Researcher: A tryptophan sits on an exposed strand of our target, the P/Homo B domain of the Yarrowia lipolytica dibasic-processing endoprotease.

The target sequence is: VNNQTSFHSEVKTVSQKVKYNEPLKSVITVTRDDLDKVNFKRAEHITAVLNLEASYRGHVRVLLKGPRGVVSELAALRRDDRSKDGYDNWAFMSVAHWADEGEGDWELTVENTGEQDQVELVNWQLNVFGEQKD

The starting minibinder, 91 residues long, is: GDELLKKYTRYDEELGTTLTAELYRREDGSLLLYLPLEIKNKNPPAEINVPLPGNISEEEFERLVERVFRAARILLKHLPEIIRRFREANQ

Backbone model:
Amino acid sequence: VNNQTSFHSEVKTVSQKVKYNEPLKSVITVTRDDLDKVNFKRAEHITAVLNLEASYRGHVRVLLKGPRGVVSELAALRRDDRSKDGYDNWAFMSVAHWADEGEGDWELTVENTGEQDQVELVNWQLNVFGEQKD
Amino acid sequence: GDELLKKYTRYDEELGTTLTAELYRREDGSLLLYLPLEIKNKNPPAEINVPLPGNISEEEFERLVERVFRAARILLKHLPEIIRRFREANQ
Repeated sequence: VNNQTSFHSEVKTVSQKVKYNEPLKSVITVTRDDLDKVNFKRAEHITAVLNLEASYRGHVRVLLKGPRGVVSELAALRRDDRSKDGYDNWAFMSVAHWADEGEGDWELTVENTGEQDQVELVNWQLNVFGEQKD
Repeated sequence: GDELLKKYTRYDEELGTTLTAELYRREDGSLLLYLPLEIKNKNPPAEINVPLPGNISEEEFERLVERVFRAARILLKHLPEIIRRFREANQ
């Protein structure tokens, strides 16, 4: 990986509860300036780090939509995952956004599928890894 | 729920660890490639989820798996620093 670079966003504080079947959206915008500072050419993979509280973790789905409209599923529903610990500084990586130029809005969507569950998105951070310009 | 179809393992000499990918068939017939990325003495946990159409070709799948393992290796090399910075920003 000799020609690699990465951009790491500021942490986005959200601190909002996620109601049953009412998806919560949060956006981190990556600018051309951000990418130029690290000589970024295009993405190969991204990693979102989250703090998310959940009374039933497997009822939570997390999606990420990149600037070109591609949607990746960061966290899948897992009915057997009954953990009450949420996702504490949990890193989710996606390769679905390969070749994205990186600039623009990265939209996180948190879905709560448990009618009586307590879900809250506390904060998250975007990390974009990819090719460096020559 | 989901049905585990197969496990794939890859030993990475540079990291000194074995990476595991699990292929599931979801209830709706689609596929999910899941990599729980746990390394001893490293917190917090990480994971990769790659949803796939149930009719993905073998050739396309194999190329994707190689890409995912490569990306997982890169992630694991950088993860301690990413998390350290994230925790510092959260206090």

Modeller: That is target Trp90. The binder's fourth strand pairs alongside it, while its helix lies across the neighbouring sheet. All structures and binding effects here are computed predictions, not laboratory measurements.

Researcher: Binder Glu47 touches target Trp90 and Phe92, salt-bridges to Arg78, and pairs with the Ala91 and Met93 backbone. What does E47I do?

Modeller: Predicted affinity decreases sharply. The pose shifts, and Ile47 retains only Trp90 among those partners. Losing the carboxylate probably unsettles the strand pairing.

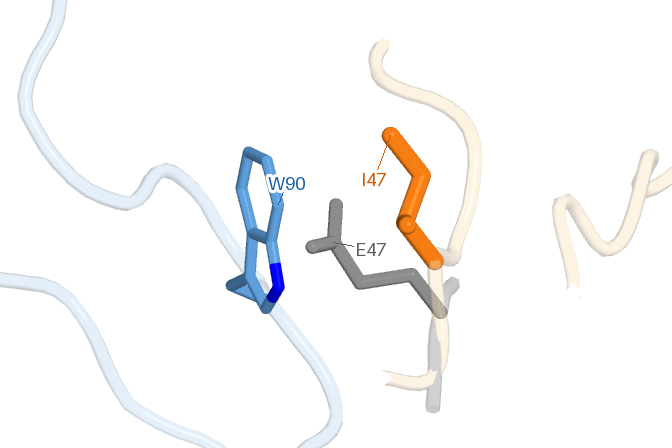
E47I beside target Trp90, with the old side chain gray, the new one orange and target residues blue. These views use one predicted model apiece and draw its polar contacts as dashes; the text follows the consensus of the predictions, so the two can differ.

Researcher: Tyr34, on the binder's third strand, rests against target Arg78. And Y34R?

Modeller: Predicted affinity is about unchanged, so Tyr34 stays. Arg34 still lies against Arg78, and that packing may offset the repulsion between like charges.

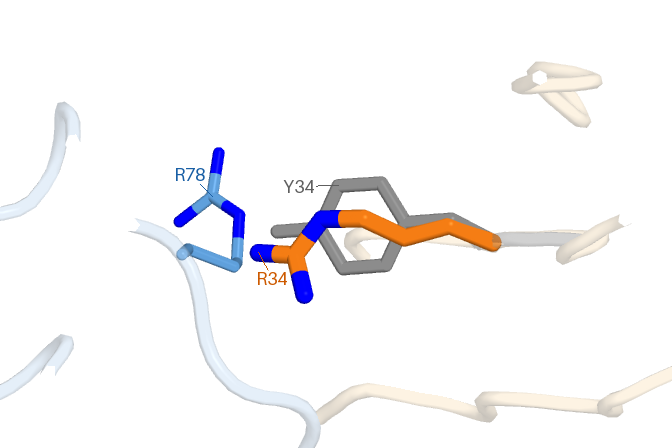
Y34R beside target Arg78.

Researcher: What about P44A, where the fourth-strand proline grazes target Asn89?

Modeller: It comes out ahead in the prediction and becomes the parent sequence. Ala44 has no lasting target contact, so contacts don't explain the gain. Perhaps removing proline relaxes the strand.

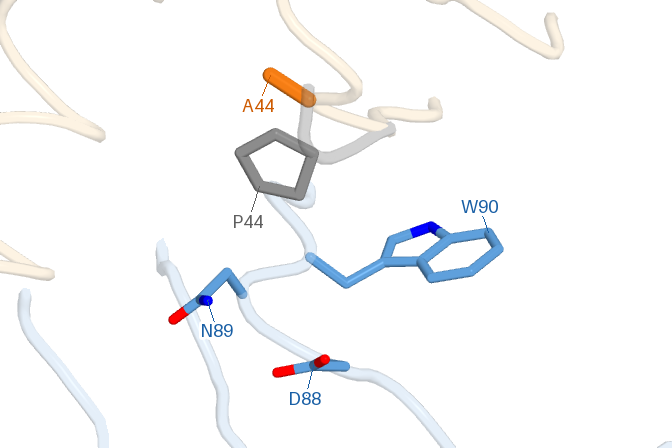
P44A near target Asp88, Asn89 and Trp90.

Researcher: In the binder helix, Arg85 just brushes target His8. How does R85I fare?

Modeller: It is expected to be a weaker binder. Ile85 hardly reaches target Gln125, and binder Phe86 loses target Leu50, Asn51 and Asn123, which may be the real cost.

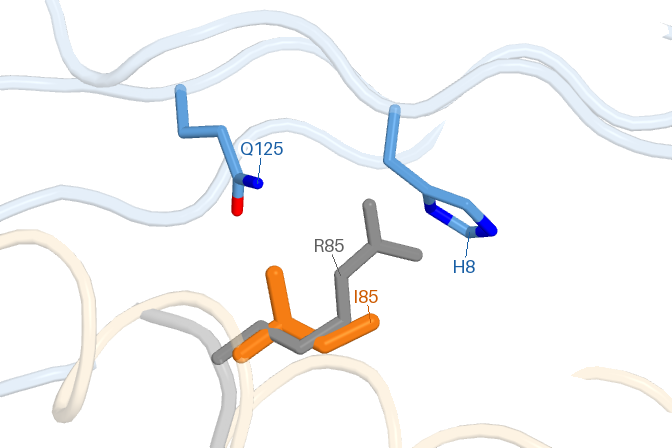
R85I with target His8 and Gln125.

Researcher: I74V shortens a helix residue lying against target His45. Does that matter?

Modeller: The prediction is level, and the mutation is left out. Val74 touches target His45 and Phe129, so the smaller side chain seems sufficient.

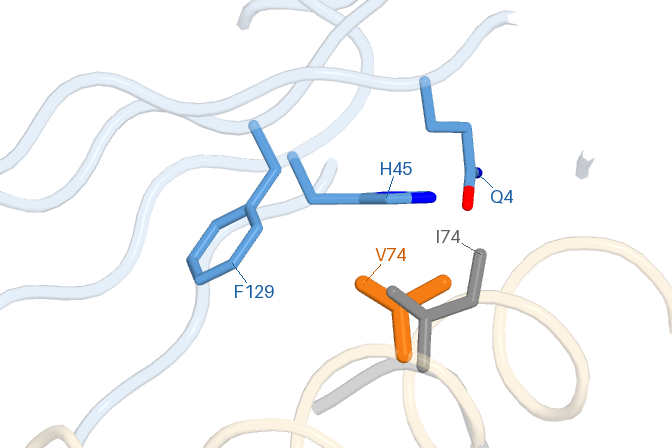
I74V with target Gln4, His45 and Phe129.

Researcher: What of P45I, L75T and N90S together? Binder Pro45 sits on target Trp90 and pairs with Ala91. In the helix, Leu75 touches target Thr47 and Met93, and Asn90 hydrogen-bonds to target Asn123.

Modeller: This variant comes out behind in the prediction. Ile45 and Ser90 keep those partners, while Thr75 gives up Met93 and hydrogen-bonds to target His45. Lost hydrophobic packing is a plausible cause, but no mutation is isolated.

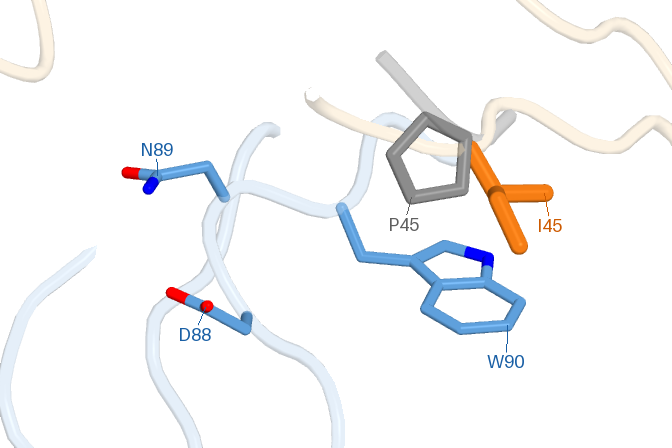
P45I near target Asp88, Asn89 and Trp90.

Researcher: Binder Phe86 nestles among target Val11, Val49, Leu50, Asn51, Asn89, Asn123, Trp124 and Gln125. What happens with F86Q?

Modeller: It is predicted to impair binding. Gln86 still touches Val11 and Val49, and hydrogen-bonds to Asn123 and the Val49 backbone. Those bonds apparently cannot replace a ring that fills the pocket.

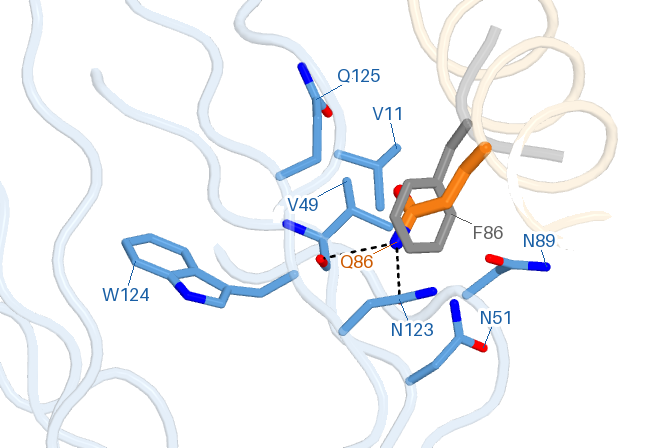
F86Q among target residues including Val11, Val49, Asn123 and Trp124.

Researcher: Suppose L75F, I83V and N90S are combined. Leu75 touches target Thr47 and Met93, Ile83 target Val49 and Asn89, and Asn90 target Asn123.

Modeller: Predicted affinity increases slightly, and all three join the parent sequence. Phe75 adds target Ala91, Val83 makes only glancing contact, and Ser90 keeps the hydrogen bond. The ring may cover the sheet better, though the credit cannot be divided.

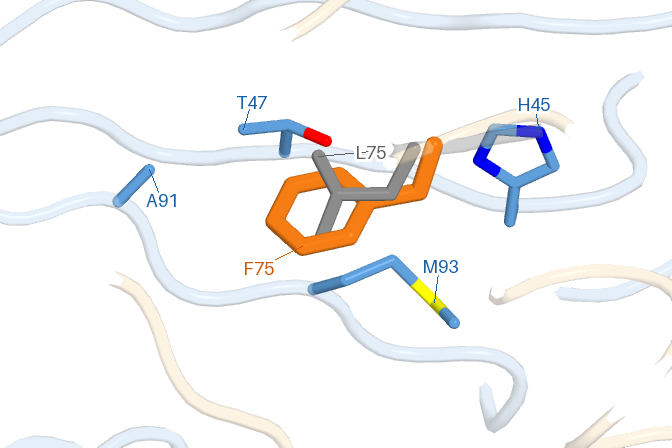
L75F with target His45, Thr47, Ala91 and Met93.

Researcher: And A46G, removing a fourth-strand methyl that rests on target Ala91?

Modeller: Expected binding hardly moves, and Ala46 stays. Gly46 only skims target Trp90 and Ala91, suggesting the methyl contributes little.

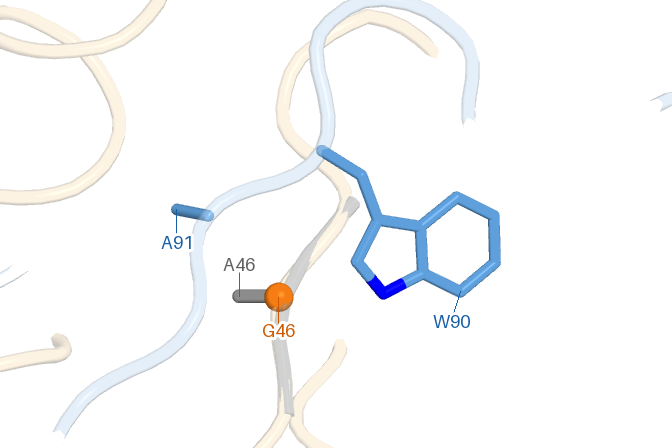
A46G beside target Trp90 and Ala91.

Researcher: Asp2, in the binder's opening loop, scarcely reaches target Leu77. What does D2M give?

Modeller: It is predicted to improve binding slightly and is carried forward. Met2 lies against target Arg78, probably using the nonpolar stem of that side chain.

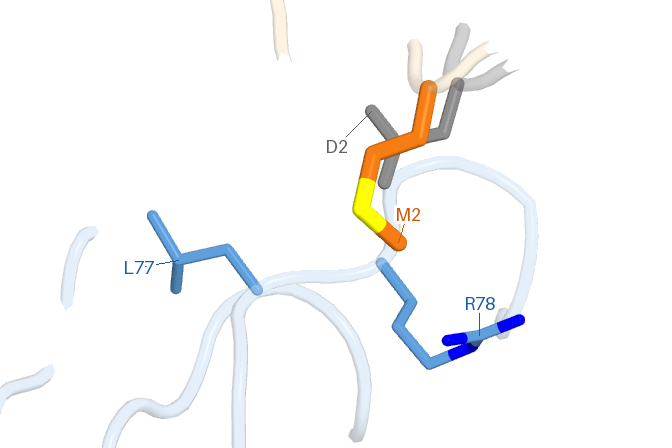
D2M with target Leu77 and Arg78.

Researcher: How about A46G, V65A and S90T? Ala46 touches target Ala91, helical Val65 has no regular partner, and Ser90 bonds to target Asn123.

Modeller: The prediction is a draw, leaving the parent sequence unchanged. Thr90 trades the bond for contact with target Val11, while Gly46 and Ala65 hold no contacts. The pose shifts, and binder Asn43 gains hydrogen bonds to the target backbone, possibly balancing the losses.

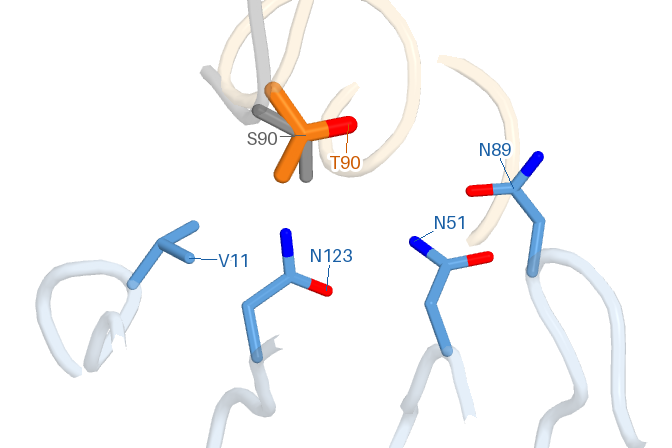
S90T with target Val11, Asn51, Asn89 and Asn123.

Researcher: Consider I48Y, N49L and A71P. On the fourth strand, Ile48 touches target Met93 and Asn49 bonds to the target's Leu74 backbone. Helical Ala71 meets target His45 and Met93.

Modeller: The variant comes out far behind in the prediction, with no reliable placement from which to read contacts. Proline could disrupt the helix, tyrosine could crowd Met93, and leucine's side chain cannot hydrogen-bond. Any might be responsible.

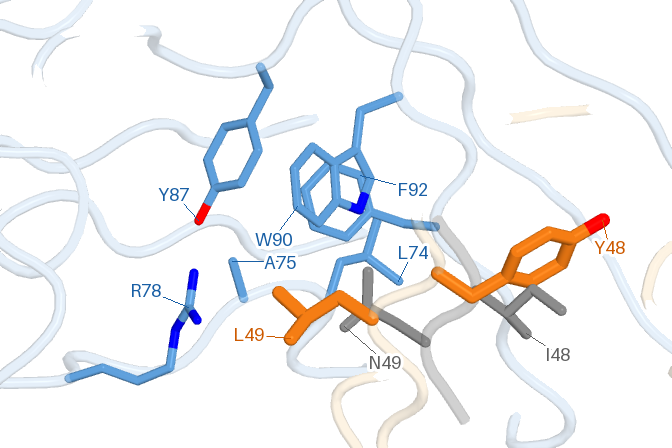
N49L and I48Y with target residues including Leu74, Arg78 and Phe92.

Researcher: What about M2D, F75L and S90Q? Met2 touches target Arg78, Phe75 covers target Thr47, Ala91 and Met93, and Ser90 bonds to target Asn123.

Modeller: Predicted affinity holds about steady, and none is adopted. Asp2 only brushes target Leu77 and Leu75 keeps just Met93, but Gln90 touches target Val11 and hydrogen-bonds to Asn51, Asn89 and Asn123. That network may compensate for the two reversions.

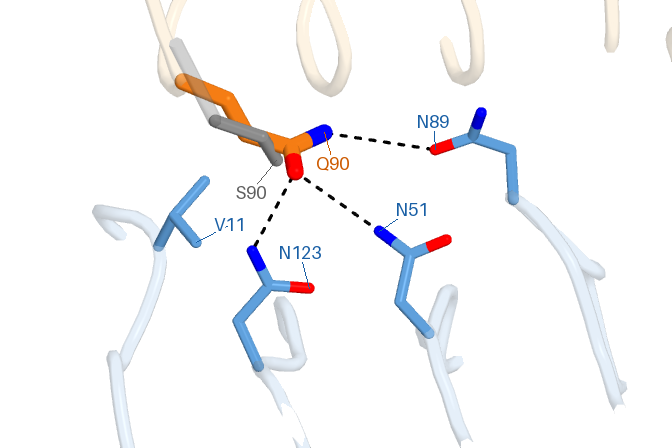
S90Q with target Val11, Asn51, Asn89 and Asn123.

Researcher: And R26K, F75W and H78M? Second-strand Arg26 salt-bridges to target Glu73, Phe75 covers target Thr47, Ala91 and Met93, and helical His78 meets target Phe129.

Modeller: This is expected to be a much weaker binder. The pose shifts and Lys26 loses the bridge. Trp75 hydrogen-bonds to Thr47 and touches Met93, while Met78 keeps Phe129. The lost bridge or tryptophan's bulk could be to blame, but neither is isolated.

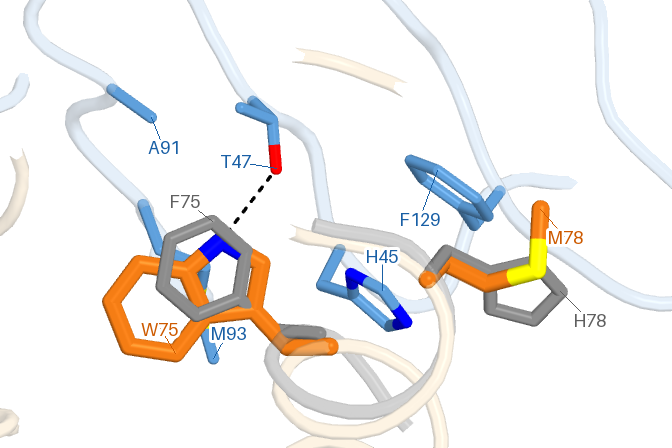
F75W and H78M with target residues including Thr47, Met93 and Phe129.

Researcher: Take D12E, P45K and I74V. First-strand Asp12 has no regular partner, Pro45 touches target Trp90 and pairs with Ala91, and Ile74 now only grazes target His45.

Modeller: They come out slightly ahead in the prediction and enter the parent sequence. Glu12, Lys45 and Val74 reproduce the old contact pattern, which leaves the gain unexplained.

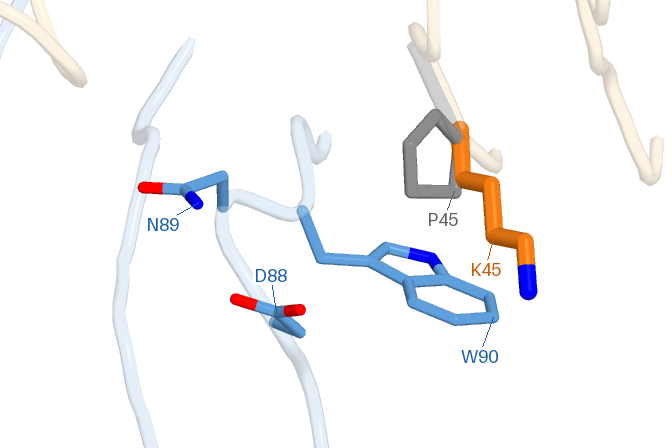
P45K near target Asp88, Asn89 and Trp90.

Researcher: Binder Asn41 lies in a loop without lasting target contact. What does N41S do?

Modeller: Predicted binding is much the same, so Asn41 stays. Serine finds no partner either, which probably explains it.

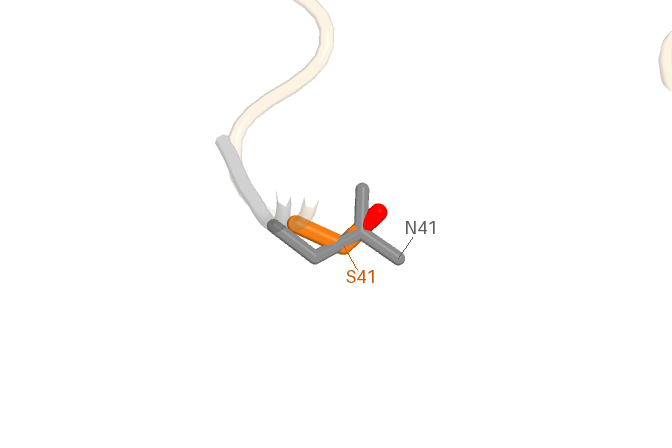
N41S, with no target residue near enough to draw.

Researcher: What about H78M alone, where histidine rests on target Phe129?

Modeller: There is no appreciable change in predicted affinity, and His78 stays. Met78 also rests on Phe129, so either seems adequate. This points toward R26K or F75W in the earlier combination, although the parent sequence differed.

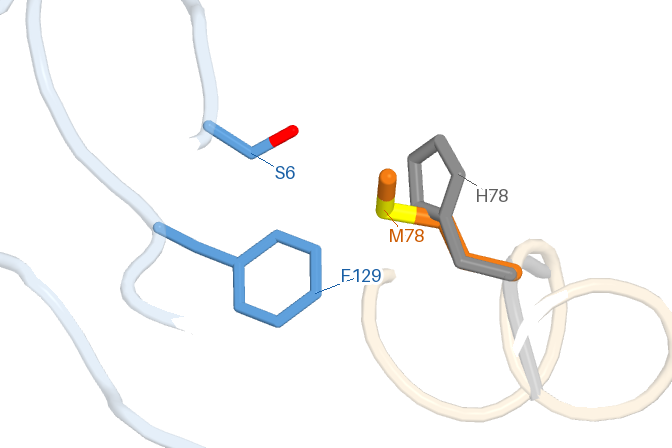
H78M with target Ser6 and Phe129.

Researcher: Which design is best overall?

Modeller: The one carrying D2M, D12E, P44A, P45K, I74V, L75F, I83V and N90S, which comes out far ahead of the start in the prediction.

Its sequence is: GMELLKKYTRYEEELGTTLTAELYRREDGSLLLYLPLEIKNKNAKAEINVPLPGNISEEEFERLVERVFRAARVFLKHLPEIVRRFREASQ

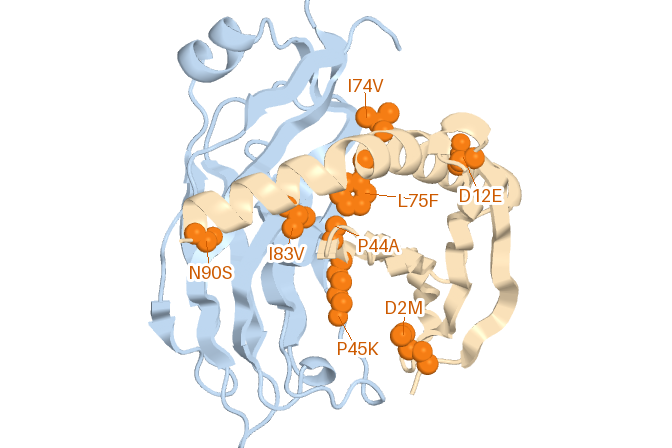
The final complex, with the target pale blue, the binder pale orange and side chains that differ from the start as orange spheres.

Researcher: What does this target want from a binder?

Modeller: The predictions favor a strand that pairs with target Ala91 and Met93 through binder positions 45 and 47. Proline or lysine serves at 45, alanine is preferred to proline at 44, and glutamate at 47 can hydrogen-bond to target Trp90. Binder Arg26 and Glu27 supply opposite charges for target Glu73 and Arg79.

On the helix, they favor phenylalanine at 86, filling the pocket around target Val49 and Trp124, and apparently phenylalanine or leucine at 75, against target Met93. Binder positions 34, 41, 46, 74, 78 and 90 appear more forgiving.

They argue against isoleucine at 47 or 85 and glutamine at 86. Less certainly, because these came in combinations, they also discourage threonine or tryptophan at 75, proline at 71, and replacing binder Arg26, Ile48 or Asn49.